Designing a minibinder against a cyanobacterial CheW protein

A tryptophan lies on a strand of the target, with its broad indole ring close to a loop rich in hydrophobic side chains. The target is CheW from Cyanophyceae, and this patch is the site for a helical minibinder of 63 residues. All structures and outcomes here come from computation, and none has been tested by experiment.

Target sequence: MKLDYFTIELSGSVRLGFPLNNLVKVIEIKPKDLYLMPGMAPFWLGIINYQGALLWVLDSHQFFNLSFVEHKPQTTLTAVILQKQLEKSQRRVAFTVKCLKGIITLEKPDFLSLASSLPSAYQELIKGTILGEDQDIDILDLEKFFSFIQNANSMDYFTKNIPKTGEILC

Starting binder: MTKEEKELRERLQKTKPFKRLIELMKAIKRGKIEADDESIGIIALNLYEYFMSTPEELKELIK

Predicted starting complex, target first:
Amino acid sequence: MKLDYFTIELSGSVRLGFPLNNLVKVIEIKPKDLYLMPGMAPFWLGIINYQGALLWVLDSHQFFNLSFVEHKPQTTLTAVILQKQLEKSQRRVAFTVKCLKGIITLEKPDFLSLASSLPSAYQELIKGTILGEDQDIDILDLEKFFSFIQNANSMDYFTKNIPKTGEILC
Amino acid sequence: MTKEEKELRERLQKTKPFKRLIELMKAIKRGKIEADDESIGIIALNLYEYFMSTPEELKELIK
């Protein structure tokens, strides 16, 4: 059985891949269109209005603790919209990328041991590594990725940051 | 409440991010933007944080 993976590059020259079926679209985001959420985890850039619906925007650089290497003035951000289909619902997130690298097709992924610059806590989000033409590609486990960002959601943030003497419902 | 804390809250509430959150919530209530209940709750709690932030948290939000 052949599987198509969409591949991207992140800051620090990290290469990620994910199943093409989970890619909704590639978009450009203008920073002025973000609705900032200062009480959220730092890797949440905010929310945008995407075609009449809210779409959360995740900064891949901050999410994976990658080194900053980009020095260009940024007027727009490139992001991929990832989805995970559930029985009666859909989860989506915009995930920022440095650049797109294309599609690869594998009949049976032969995952290598991961020798990655990613922090050890994020190794759980990687199914494995495949051999690329010029660089190894980490394959994102979308199930674990969506579970991770759900648990790091602002609802957990509010639970941790509610003042002891104040009521949330005032 | 200290004078410093009051001044920080006033500065924060005049920021563009705060004003845009108010605009966003209004747009959702008017049906101009579709939003799930979880996102609406998060936006509301984010607005609430401006009323309950400590001086240290306010300084971080203003940065």

Each design is compared with the parent, the best design so far, and mutations are always in the binder.

What happens with R20→W? In the parent, R20 on helix 2 hydrogen-bonds to the backbone of target D33 and L34 and rests against target Y35. The mutation is computed to be strongly unfavorable. No reliable binding mode emerges, probably because a rigid indole cannot replace a long side chain tipped with hydrogen-bond donors.

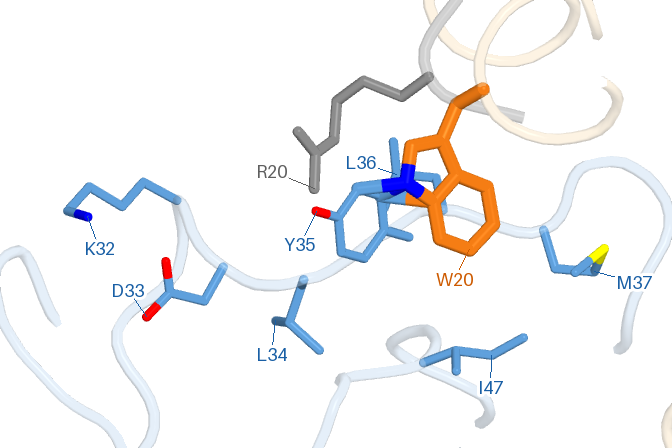
R20→W near target D33, L34 and Y35, with the old side chain in gray, the new one in orange and target residues in blue. In every panel, a dashed line is a polar contact in that particular model; the text follows the consensus of the predictions, so the two can differ.

How do R20→K and L24→N fare together? Both original side chains lie against target Y35, and R20 also holds the nearby backbone. This design comes out far behind, with no dependable placement in the prediction. Lysine keeps the charge but lacks the forked guanidinium group, while asparagine puts a polar amide at a hydrophobic contact, so either could be responsible.

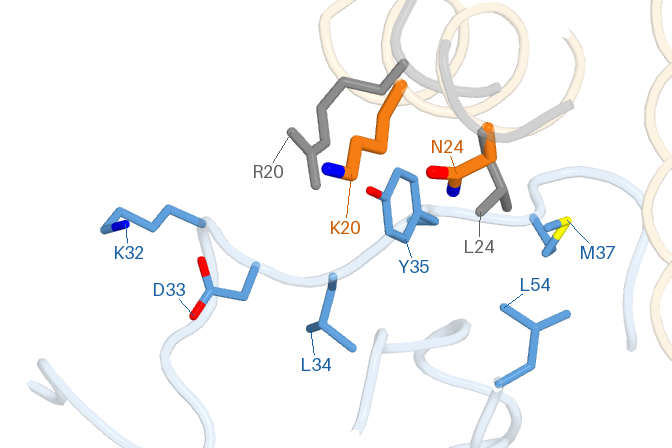
R20→K and L24→N, laid onto the parent's pose, near target D33, L34 and Y35.

What about L45→R with E49→K, both on helix 3? L45 packs against target M155 and F158, while E49 only grazes target G39 and F158. Predicted affinity is essentially unchanged, and the parent stays. K49 now leans on F158, but R45 finds no lasting partner and binder N46 loses its hydrogen bond to the G39 backbone. Gains and losses may cancel.

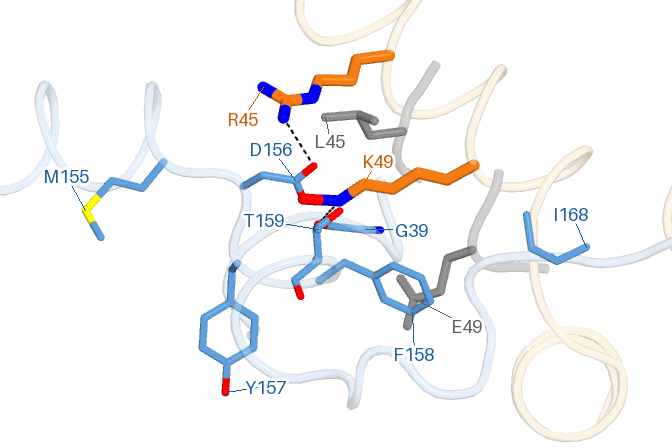
L45→R and E49→K near target G39, M155 and F158.

What does S39→Y do? This serine on helix 3 forms a hydrogen bond with target W56. Predicted affinity is much lower, and the complex can no longer be modelled with confidence. Tyrosine also has a hydroxyl, but carries it at the end of a large ring that probably does not fit here.

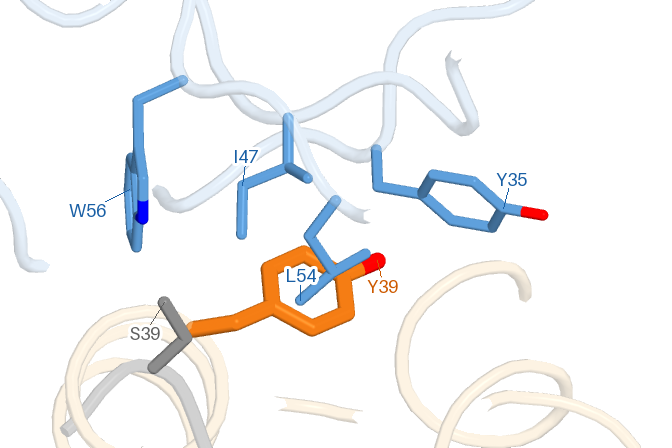
S39→Y, laid onto the parent's pose, near target L54 and W56.

How does L24→I compare? The leucine sits on helix 2 against target Y35. The mutation is computed to be unfavorable and leaves the binder's position uncertain. Isoleucine is equally large and hydrophobic, so shape is the likely issue: it branches closer to the backbone, which changes its packing and suits a helix less well.

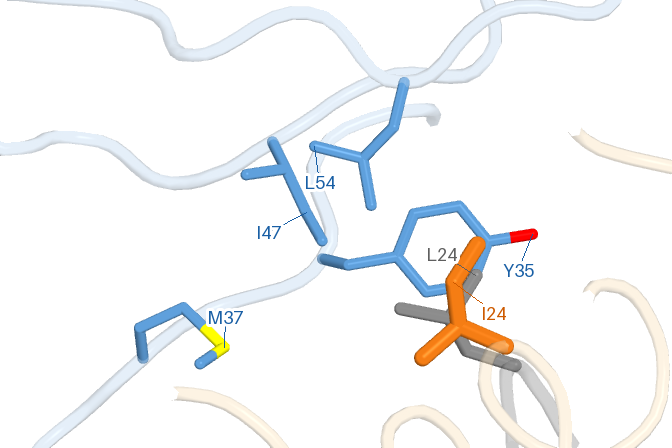
L24→I near target Y35, M37 and I47.

What follows from I33→L and I42→V? I33, in the loop between helices 2 and 3, contacts target N49, A53 and L54, and I42 on helix 3 contacts target M40 and W56. The pair comes out behind in the prediction, without a trustworthy pose. Reshaping one side chain and shortening the other may loosen the hydrophobic fit, though their effects cannot be separated.

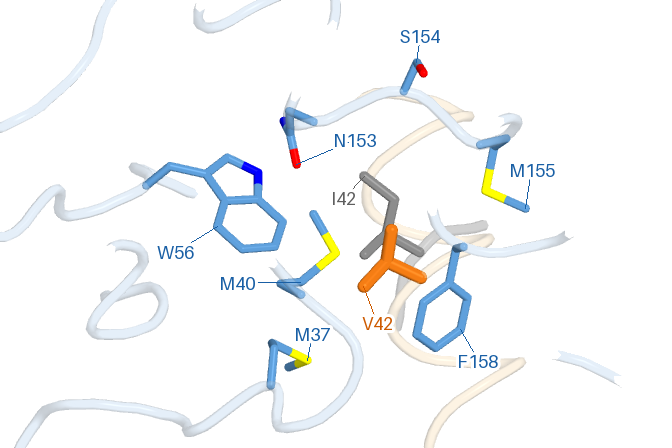
I42→V near target M37, M40 and W56.

What does E49→K do alone? The glutamate is at the rim of the interface, just brushing target G39 and F158. Predicted affinity is higher, and this design becomes the parent. The lysine makes only glancing contact with target G39 and N161, which does not explain the gain. A positive charge may suit the neighborhood of acidic target D156.

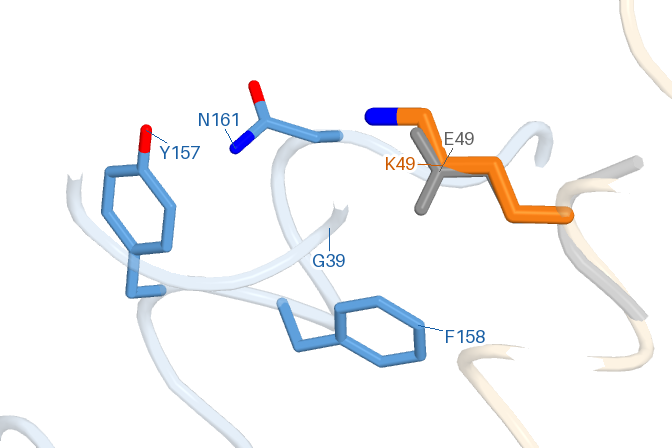
E49→K near target G39, F158 and N161.

With K49 in place, how do P17→T and L45→R perform? P17 on helix 2 touches target L36, and in this parent L45 lies against target F158 and I162. The combination is computed to be favorable, and both mutations are carried forward. The binder shifts: T17 meets target P38, R45 skims target N153 and S154, and binder S39 gains contact with target L54. Binder M52 and L61 lose their contacts with target I168 and P38, respectively. Replacing proline may relax helix 2, but neither mutation is tested alone.

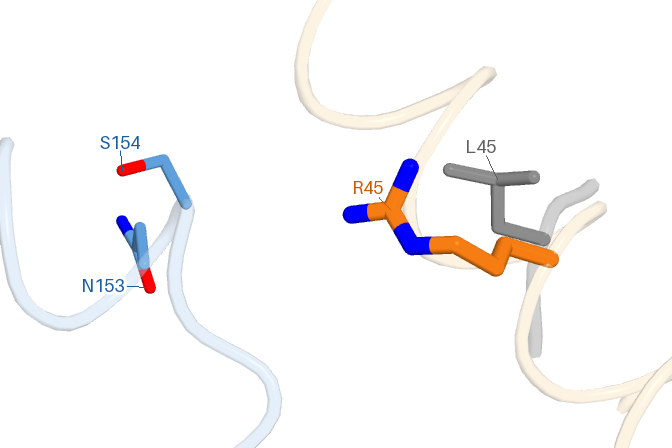
L45→R near target N153 and S154, with the old binder laid onto the new pose.

What is the effect of L12→M with L21→I? L12 on helix 1 hardly reaches target E167, whereas L21 on helix 2 packs against target M37. Predicted affinity is lower. M12 has no persistent target contact, and I21 still meets M37, though the binder moves. Branching near the backbone might disturb helix 2, but the contacts do not settle the cause.

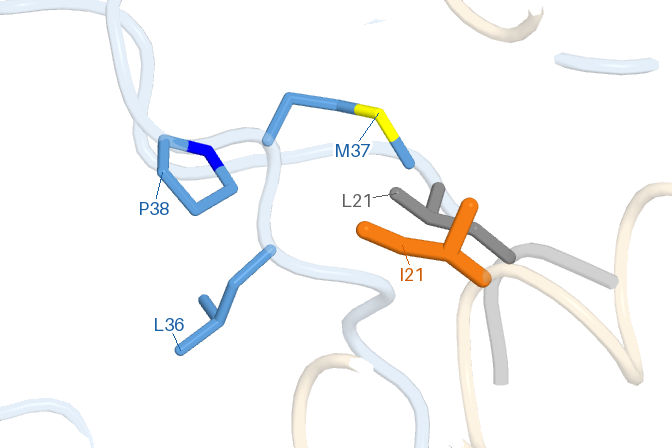
L21→I near target L36, M37 and P38.

How does the binder respond to K32→F and E38→N? Its loop residue K32 lightly touches target G52, and E38 on helix 3 forms a salt bridge with target R91. The design comes out far behind in the prediction. F32 still only grazes G52, while the neutral N38 contacts target M155 and the salt bridge is gone. As the pose shifts, R45 gains target F158, but R20 loses its bond to target L34, and S39 and I42 part from target L54 and N153. The lost charge pair is a plausible cause, although F32 may contribute.

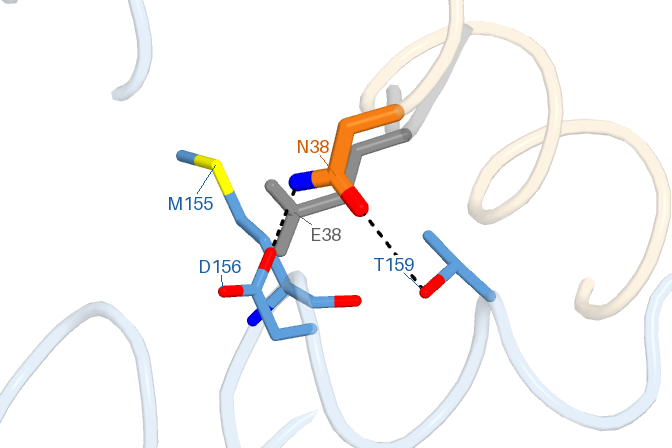
E38→N near target M155 and D156, with the old binder laid onto the new pose.

What comes of L24→I paired with Y50→M? L24 now contacts both Y35 and I47 of the target, while Y50 on helix 3 just reaches target P38 and F158. The pair is computed to be strongly unfavorable, and no convincing complex forms in the model. L24→I already lowered predicted affinity in an earlier parent, and removing the aromatic ring may add to that cost.

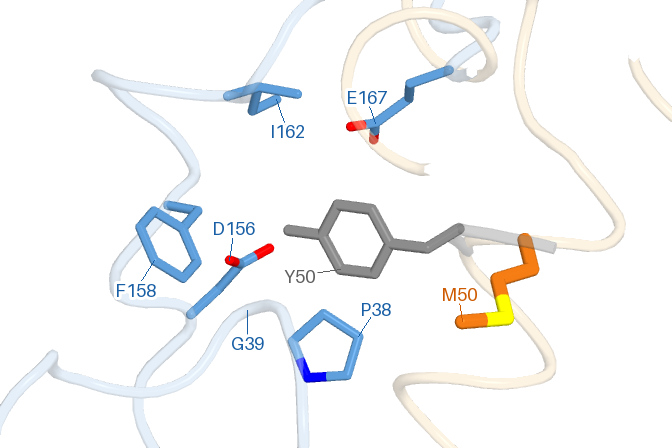
Y50→M, laid onto the parent's pose, near target P38 and F158.

How does R20→V fare? In this parent the arginine bonds to the backbone of target K32, D33 and L34 and lies along target Y35. Predicted affinity is far lower, with no well-defined pose. Valine is short and has no side-chain donor, so it presumably leaves that backbone without its partner.

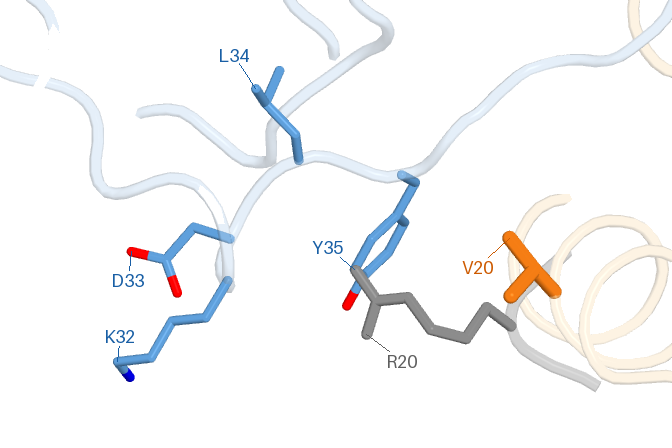
R20→V near target K32, D33, L34 and Y35.

What does A27→G change? This alanine on helix 2 has no regular contact with the target. The design falls far behind in the prediction. Glycine makes no contact either, yet the binder shifts: I33, S39 and I42 lose target A53, L54 and N153, respectively, while R45 gains target F158. Glycine favors helices much less than alanine does, so it may weaken the structure that positions the interface.

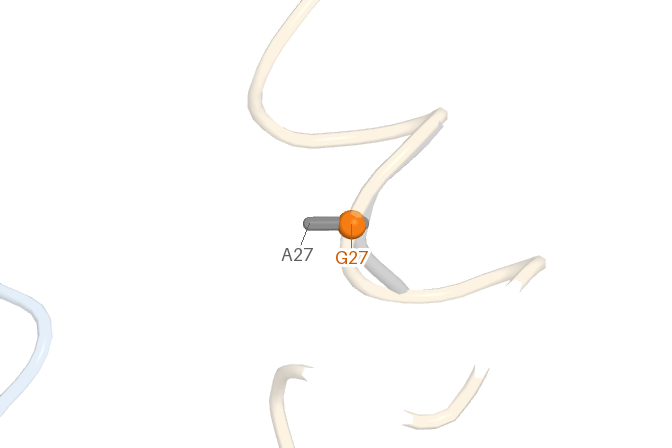
A27→G, with the old binder laid onto the new pose and no target residue close enough to be drawn.

What about L47→F with F51→Y on helix 3? Binder L47 stays clear of the target, and F51 rests on target P38. The pair is computed to be strongly favorable and becomes the parent. F47 also stays clear and Y51 only brushes P38, but binder I43 gains contact with target W56. Altered packing within the binder may seat helix 3 better, though the credit cannot be assigned to either mutation.

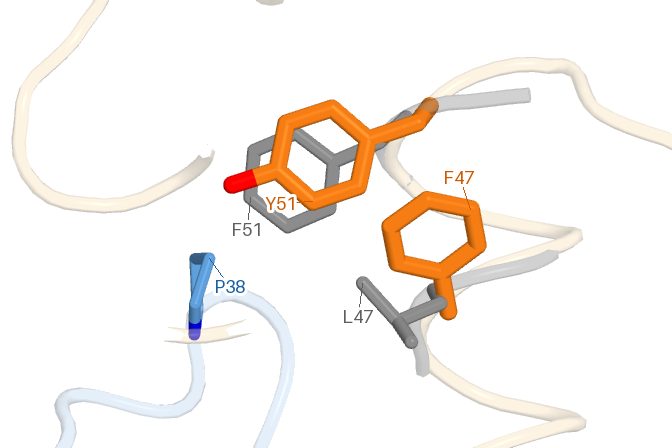
L47→F and F51→Y near target P38, with the old binder laid onto the new pose.

What does R20→Y do in this parent? The arginine hydrogen-bonds to the backbone of target K32 and L34 and packs against target Y35. Predicted affinity is lower. Y20 makes neither bond and scarcely meets Y35, and binder L24 loses contact with target I47. As with the other replacements, the likely shortcoming is the absence of arginine's combined reach and hydrogen bonding.

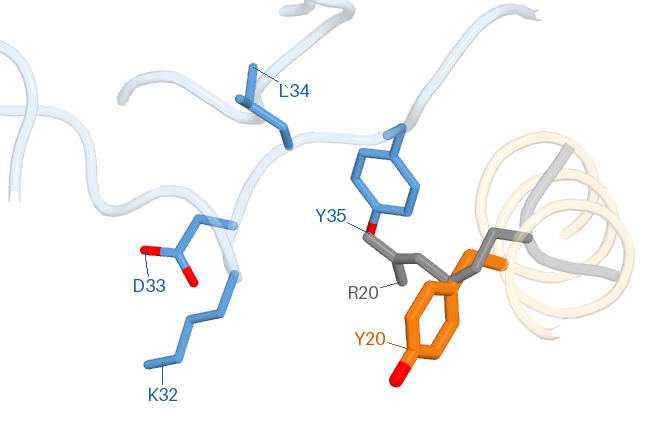
R20→Y near target K32, L34 and Y35.

How do L24→M and E56→D compare with the parent? L24 lies against target Y35 and I47, while E56 on helix 4 has no stable target contact. This design comes out behind in the prediction. M24 keeps the same partners and D56 remains uninvolved, but binder I43 loses target W56. Flexible methionine may fit less snugly than leucine, although an indirect effect of D56 is possible.

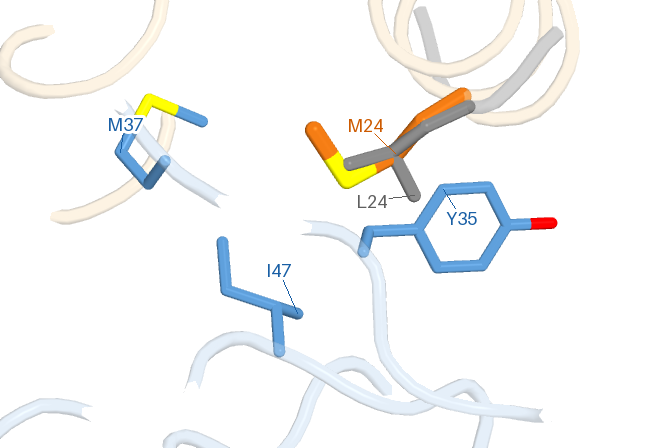
L24→M near target Y35, M37 and I47.

The best design overall carries P17→T, L45→R, L47→F, E49→K and F51→Y. It comes out far ahead of the start in the prediction, with a confidently modelled interface.

Its sequence is: MTKEEKELRERLQKTKTFKRLIELMKAIKRGKIEADDESIGIIARNFYKYYMSTPEELKELIK

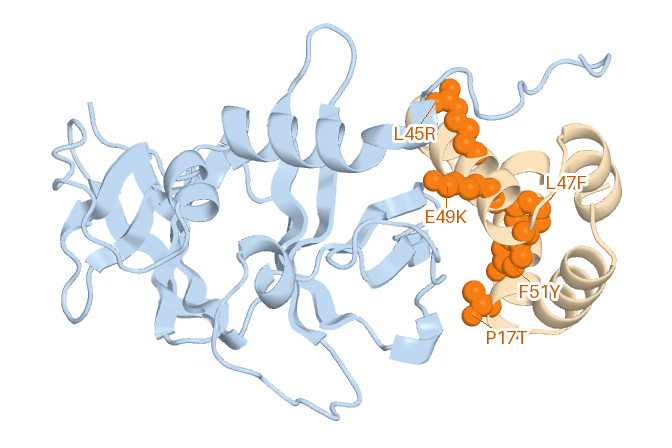
The whole final complex, with the target in pale blue, the binder in pale orange and side chains that differ from the start as orange spheres.

The predictions favor a hydrophobic center held by well-placed polar contacts. On helix 2, they favor arginine at 20 for the target backbone at K32 and L34, and leucines at 21 and 24 against target M37, Y35 and I47. In the binder's loop, I33 and A35 cover target L54, while the E34 backbone bonds to target G52 and L54. On helix 3, a small hydrogen-bonding serine at 39 and hydrophobic isoleucines at 42 and 43 gather around target W56.

At the edges, the best model pairs acidic E38 with target R91 and basic K49 with target D156. R45 lies on target F158, and T17, N46 and Y50 meet target P38. Behind the interface, the predictions favor alanine at 27 and the F47 and Y51 pair. They argue against replacing R20, reshaping L24, putting a bulky ring at 39 or glycine at 27, and, less certainly, removing the charge at 38.